# A nanobody against an acyl carrier protein

An aspartate on one helix of this Streptomycetaceae acyl carrier protein is the landmark of the site, with other acidic residues nearby and a hydrophobic patch alongside. The binder is a 125-residue nanobody. Every structure and every effect on binding described here is a computer prediction, not a measurement.

Target sequence: MTEQQLTAYLVEFIADILDLPPGEVGTDVPLEYLGVDSATALVLVTCLSEYLRREVRPVEVFDHPSVQELAEHLAGPVSEGAGAA

Starting nanobody: QVQLVESGGGSVQAGGSLRLSCAASGSTDNIVVMGWFRQAPGKEREGVAALIPLIGKPYYANSVKGRFTVSLDNAKNTVYLQMNSLKPEDTALYYCAAKEKYTHDKLLSENYDYWGQGTQVTVSA

Co-folded model of the target and the binder:
């Protein structure tokens, strides 16, 4: 997954859930400021796990709390345990 | 494996109300969206309403906005479709459906993994 693909996915998800035009989803704004609450973050984590076919945990969203930071994190080096052997 | 069982269909005069129920059972933890679809004779199946159960976010087809309400009873794993101000054009076989994937279009039938057998709704003039 590229950072661009993940950014588009996150923008589309947030715009849909919060009834915003996609252009109004700031990628450098904290997700909480956009209106993403803890229940919405859990839906996001579940959906990201299915999309990426690997476990994404809530702590990853809390530690990377904007679209830009989260997309950069998720697009970064994947777990070495999944593919290294 | 998810099983969906619809109930609550029947016949009603125009202007009347019906409430459909969809009981979900099995491995429901991965379901992201529950939806209601309908198919009238000679027509394609169309999306009516959908719900993201975890957050209660509803979606509606334009033809039913303001008349139909989708809701969830978490304790019973049951999704409801309250249909008010029914019209003869609402006559159709109504299906409950569920999917494990997030997609932009909640009302596209091709995106749903699990389907009930349907319940008939008939609205007479």
């Amino acid at each position: 997954m590229t950072e661009q693909q993940l950014t588009a996915y996150l923008v589309e998800f947030i715009a849909d859930i919060l009834d915003l035009p996609p252009g109004e989803v700031g990628t450098d704004v904290p997700l909480e400021y956009l209106g993403v609450d803890s229940a919405t973050a859990l839906v996001l984590v579940t959906c990201l796990s299915e999309y990426l076919r690997r476990e994404v945990r809530p702590v990853e969203v809390f530690d990377h709390p904007s679209v830009q930071e989260l997309a950069e994190h998720l697009a970064g080096p994947v777990s070495e345990g999944a593919g290294a052997a | 494996q998810v099983q969906l069982v619809e109930s609550g269909g029947g016949s009603v005069q125009a202007g009347g109300s019906l409430r459909l129920s969809c009981a979900a059972s099995g491995s429901t933890d991965n379901i992201v969206v529950m939806g209601w679809f309908r198919q009238a004779p000679g027509k394609e199946r169309e999306g009516v309403a959908a719900l993201i159960p975890l957050i209660g976010k509803p979606y509606y087809a334009n033809s039913v906005k303001g008349r139909f309400t989708v809701s969830l009873d978490n304790a019973k794993n049951t999704v409801y479709l309250q249909m008010n101000s029914l019209k003869p054009e609402d006559t159709a076989l109504y299906y409950c459906a569920a999917k494990e994937k997030y997609t932009h279009d909640k009302l596209l039938s091709e995106n749903y993994d699990y389907w009930g057998q349907g319940t008939q709704v008939t609205v007479s003039a």

Residues are numbered sequentially along each chain, without an antibody numbering scheme. The landmark is target D16, which the nanobody meets with Y59, Y102 and K106. Each design mutates the best nanobody so far, the incumbent, and is compared with it.

## The loops and the salt bridge to D19

Q: Should V33T be considered a downgrade from the starting nanobody?

A: No, it is a predicted upgrade. Neither valine nor the similarly shaped, more polar threonine holds a contact with the target from this CDR1 position. Binder K57 newly rests against target I17, so the benefit may be indirect. The incumbent now carries T33.

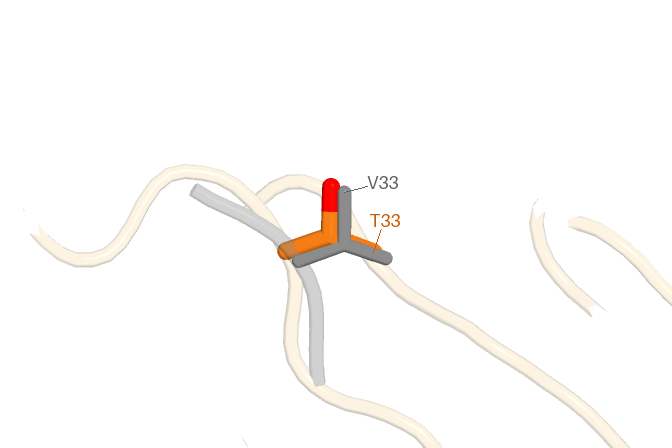
V33T, with no target residue near enough to draw; close-ups show the old side chain in gray, the new one in orange and target residues in blue. Only one of the repeated predictions is pictured each time, with dashes for its possible hydrogen bonds; the text goes by what most predictions agree on, which may be fewer bonds.

Q: Does the K57S design lose affinity for the target?

A: Yes, the predicted loss is large. K57 in CDR2 lies against target I17 and forms a salt bridge with D19, in a target loop. With serine, which has neither the reach nor the charge, no reliable binding pose emerges.

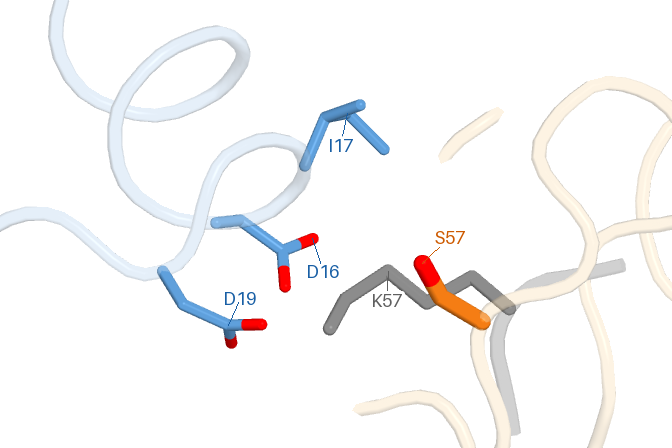
K57S laid onto the earlier design's pose, with target D16, I17 and D19.

Q: Would T103V make the binder better?

A: Probably not; it looks far worse, and the complex can no longer be modelled with confidence. T103 in CDR3 has no lasting contact with the target, so the contacts do not explain this. Its hydroxyl may help shape the loop.

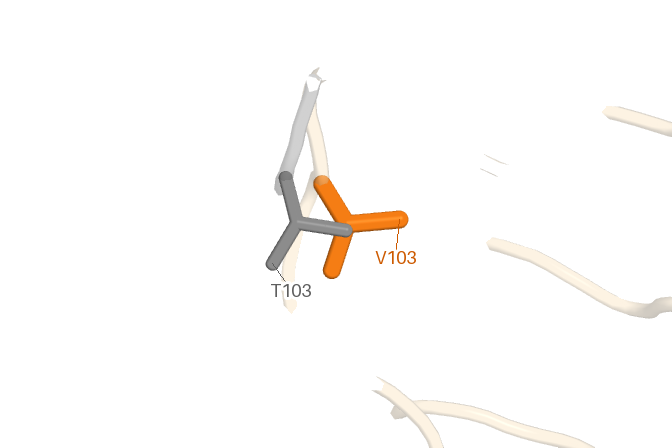
T103V, with no target residue close enough to show.

Q: Is K57V a downgrade from the incumbent?

A: Yes, a steep one in the prediction, with no dependable pose. Valine is hydrophobic, which might suit target I17, but it is short and cannot replace lysine's salt bridge to D19.

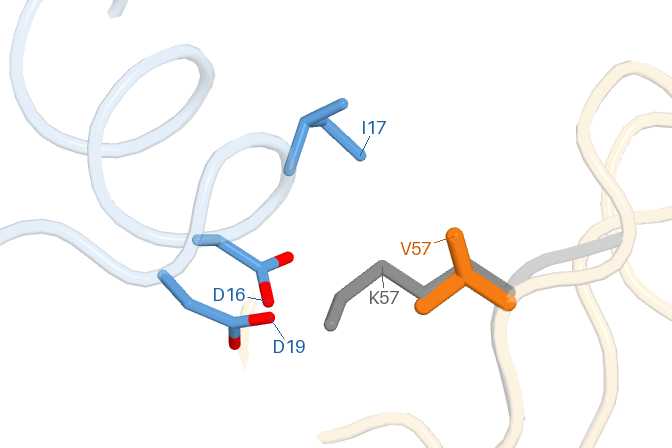
K57V placed on the earlier design's pose, beside target D16, I17 and D19.

## Around T46, F13 and I17

Q: Does N30Q cost affinity?

A: Yes, affinity is predicted to fall. Asparagine at this CDR1 position only grazes target T46, and glutamine, one carbon longer, does the same. The contacts offer no explanation.

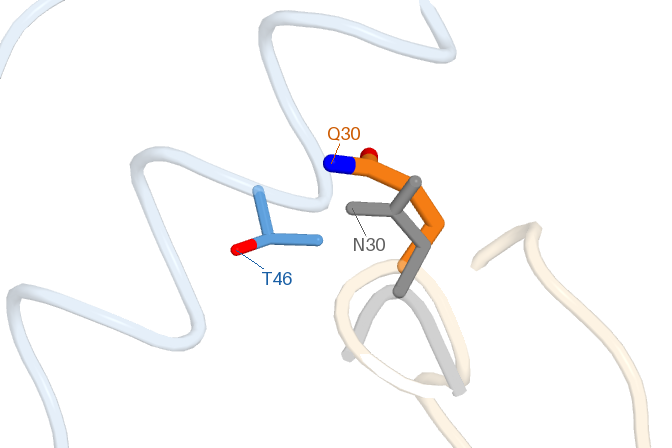
N30Q next to target T46.

Q: Would Y102N improve the binder?

A: Probably not; it looks much worse, with no convincing pose. Y102 in CDR3 nestles against target Y9, F13 and C47 while hydrogen bonding to D16. Asparagine can form hydrogen bonds too, but probably cannot fill the space of the aromatic ring.

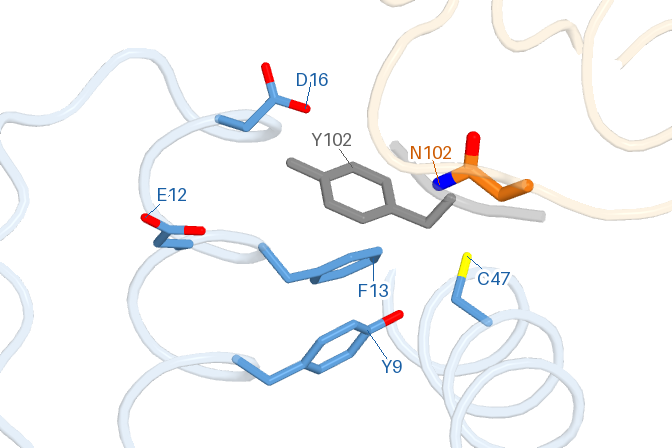
Y102N with target Y9, E12, F13, D16 and C47.

Q: Should K57R count as a step down?

A: Yes, a large predicted step down. Arginine keeps the positive charge, yet the pose becomes uncertain. Charge alone seems insufficient: touching target I17 while pairing with D19 may require lysine's particular length and compact tip.

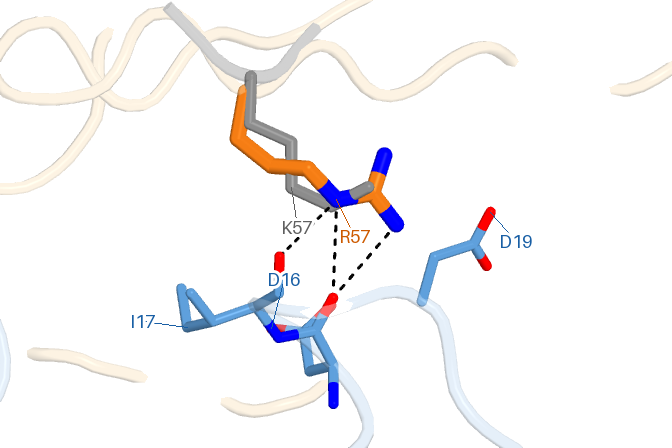
K57R near target D16, I17 and D19.

Q: Does the I52F design lose affinity?

A: Yes, the modelled affinity drops. I52 in CDR2 sits against target V43, whereas phenylalanine leans on I17 instead. Both side chains are hydrophobic, so shape and the lost V43 contact are the likelier causes.

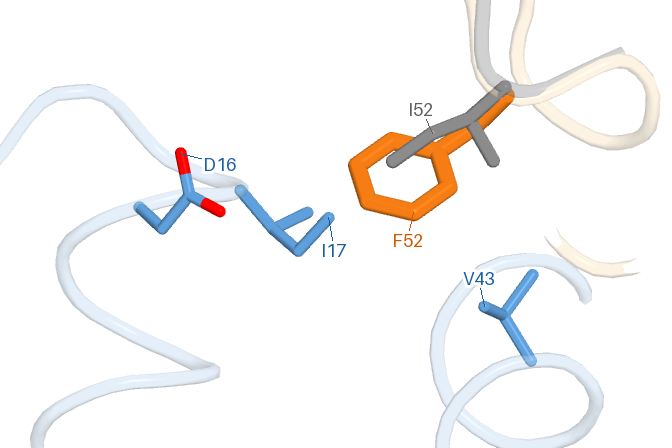
I52F among target D16, I17 and V43.

Q: Would I55L make for a better binder?

A: Probably not; it looks unchanged. I55 in CDR2 covers target I17 and A39, and leucine keeps these while also reaching T40 and V43. Either isomer seems to suit this hydrophobic patch, and touching more residues brings no predicted gain. I55 stays.

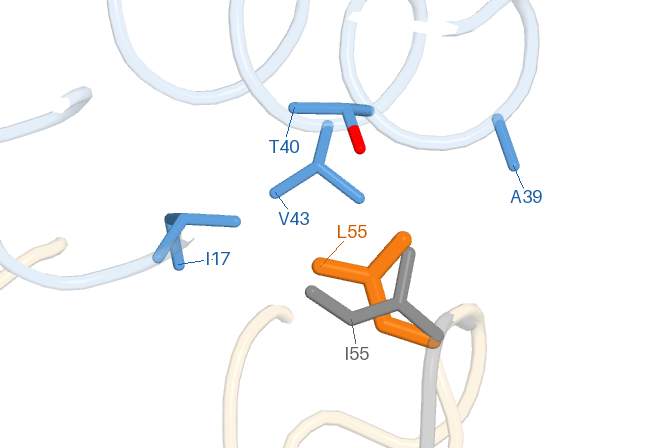
I55L with target I17, A39, T40 and V43.

Q: Is K57I a downgrade?

A: Yes, a severe one by prediction, again without a trustworthy pose. Isoleucine offers hydrophobic bulk for target I17 but no charge for D19. Together with serine, valine and arginine, it suggests that this spot needs both lysine's charge and its shape.

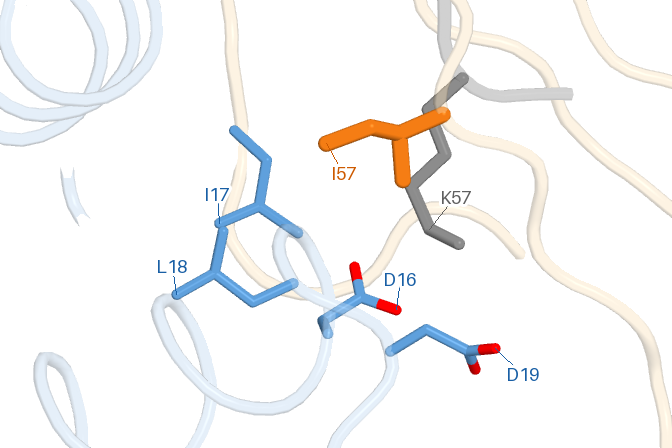
K57I beside target D16, I17, L18 and D19.

## The helix bearing E12 and D16

Q: Does H104R give up affinity?

A: No, it is predicted to gain affinity. H104 in CDR3 touches target E12 and hydrogen bonds to it. Arginine keeps the packing and makes a salt bridge, plausibly because it is reliably positive where histidine is mostly neutral. R104 joins T33 in the incumbent.

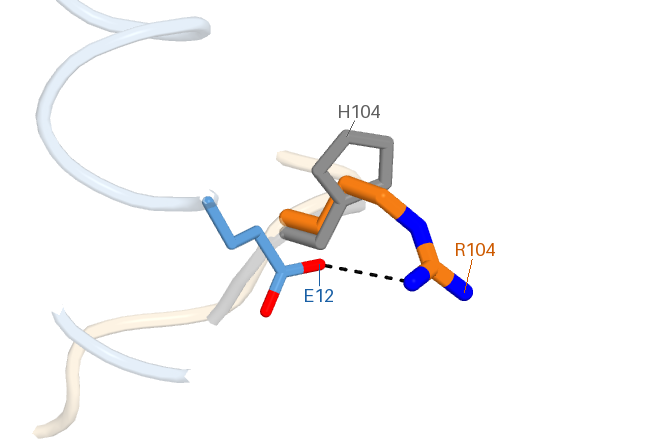
H104R facing target E12.

Q: Would K99V make the binder better?

A: Probably, yes; the prediction improves. Neither residue keeps a contact with the target from this spot at the base of CDR3, so the contacts leave the gain unexplained. Valine might support the loop better. V99 is carried forward with T33 and R104.

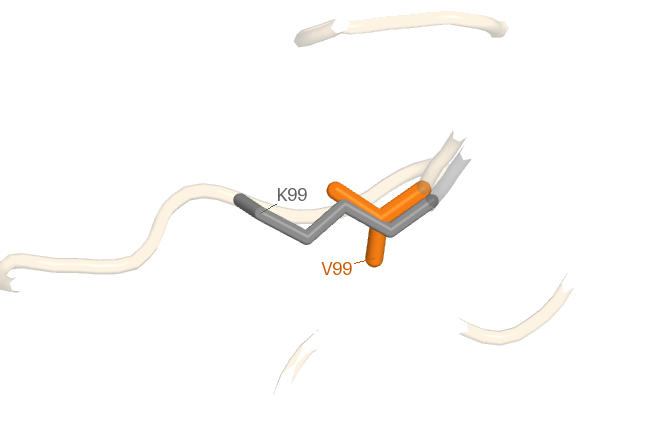
K99V, with no target residue within drawing range.

Q: Should K106F be considered a downgrade?

A: Yes, a major predicted downgrade. K106 in CDR3 forms a salt bridge with target D16. With phenylalanine the nanobody adopts a different pose, in which the ring merely brushes E12. The charge pair probably helps hold the original orientation.

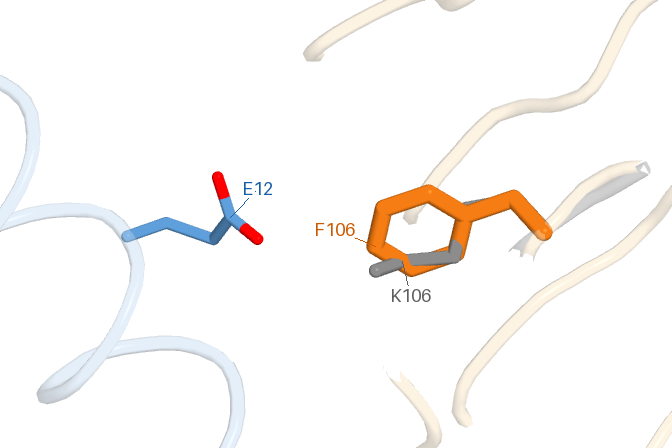
K106F and target E12, with the old binder laid onto the new pose.

Q: Does the Y59H design lose affinity?

A: Yes, the computed loss is large, and no pose is convincing. Y59 in CDR2 lies against target D16 and hydrogen bonds to it. Histidine is also aromatic and polar, but may be too short to do the same.

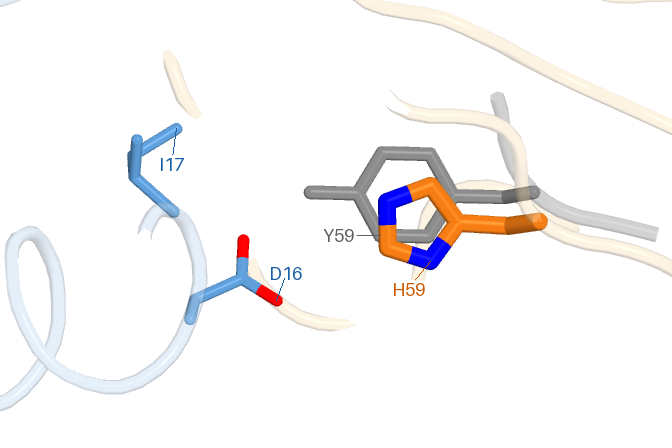
Y59H with target D16 and I17.

## CDR2 and the E50 edge

Q: Would I52M improve the binder?

A: Probably not; it looks worse. Like phenylalanine, methionine trades the contact with target V43 for one with I17. That strengthens the inference that compact, branched isoleucine fits here better than a longer side chain.

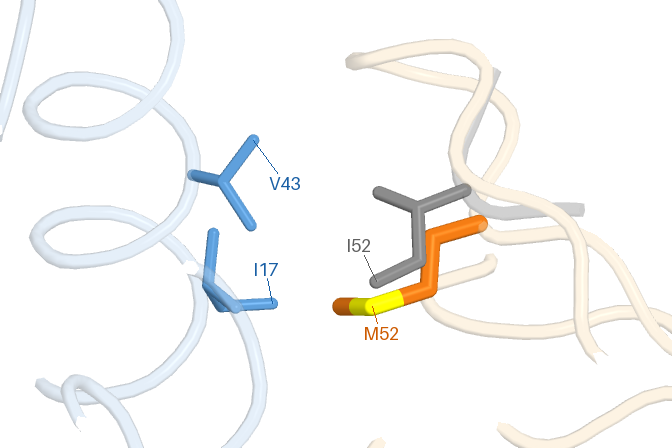
I52M with target I17 and V43.

Q: Is Y59T a downgrade from the incumbent?

A: Yes, it is predicted to be far worse. Threonine retains a hydroxyl but makes no sustained contact with the target, giving up both the packing and the hydrogen bond at D16. As with histidine, tyrosine's reach seems to be what is missing.

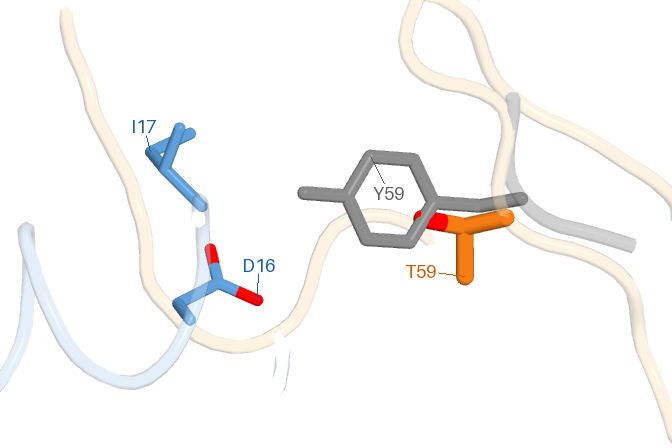
Y59T near target D16 and I17.

Q: Does E100R lose affinity for the target?

A: No, predicted affinity is about the same. Reversing this CDR3 charge might seem to suit target E50, but glutamate and arginine both only skim it, probably too loosely to matter. E100 stays.

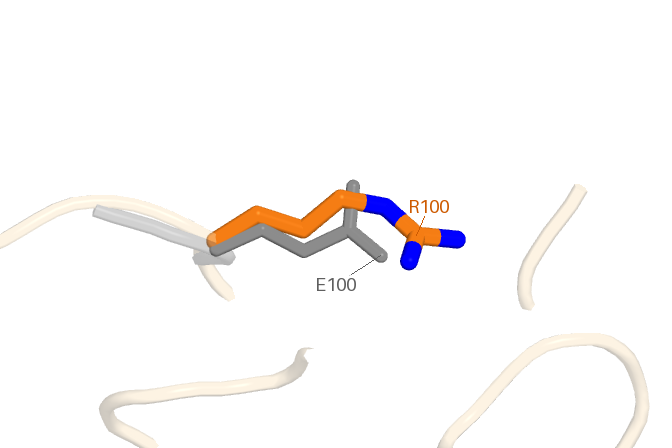
E100R, with no target residue near enough to be drawn.

Q: Would L54D make the binder better?

A: Probably not; it looks about unchanged. L54 in CDR2 rests on target L42 and V43. Aspartate makes only a glancing contact with V43, and binder I52 loses its own contact there. The contacts do not explain why this costs so little, and L54 stays.

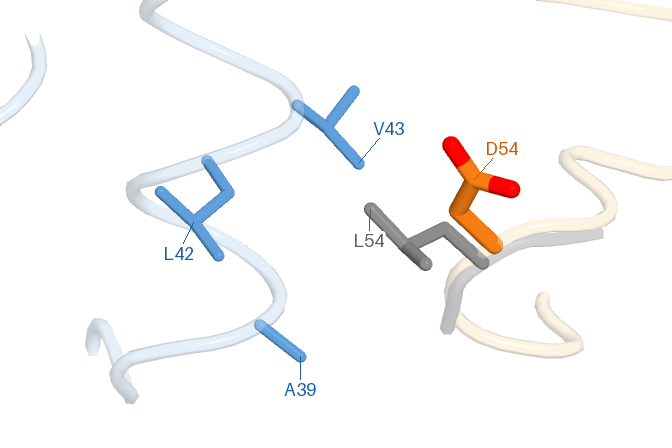
L54D with target A39, L42 and V43.

## What this target wants

The best design combines V33T, H104R and K99V. It is predicted to bind far better than the starting nanobody, and its interface is modelled with confidence.

Final nanobody: QVQLVESGGGSVQAGGSLRLSCAASGSTDNIVTMGWFRQAPGKEREGVAALIPLIGKPYYANSVKGRFTVSLDNAKNTVYLQMNSLKPEDTALYYCAAVEKYTRDKLLSENYDYWGQGTQVTVSA

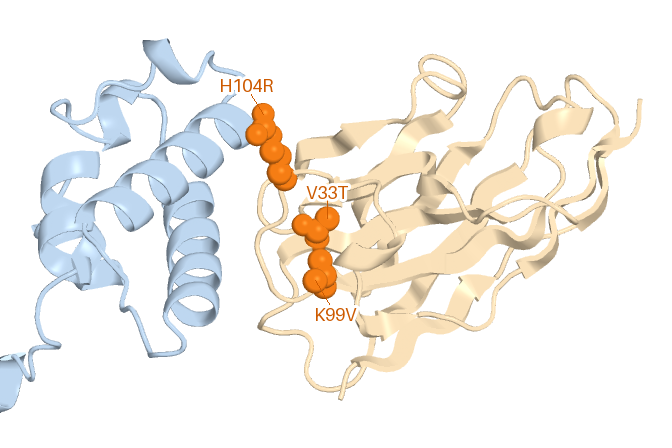
The whole final complex, with the target in pale blue, the binder in pale orange and side chains that differ from the start as orange spheres.

The predictions favor a binder that answers the target's acidic residues with well-placed positive charges: K57 for D19, K106 for D16 and R104 for E12. They also favor tyrosine at binder positions 59 and 102, each hydrogen bonding to D16, with Y102 also covering the surface around target Y9, F13 and C47.

On the hydrophobic patch, the models prefer isoleucine at binder position 52 and accept isoleucine or leucine at 55, while positions 54 and 100 tolerate the very different residues tried. Away from firm contacts, they favor T33, V99, N30 and T103.

The changes they disfavor are shrinking either tyrosine, replacing K57 even with arginine, trading K106's charge for a hydrophobic ring, and lengthening the side chain at 52. Even a conservative swap that faces no target residue, such as T103V, can undo the predicted complex.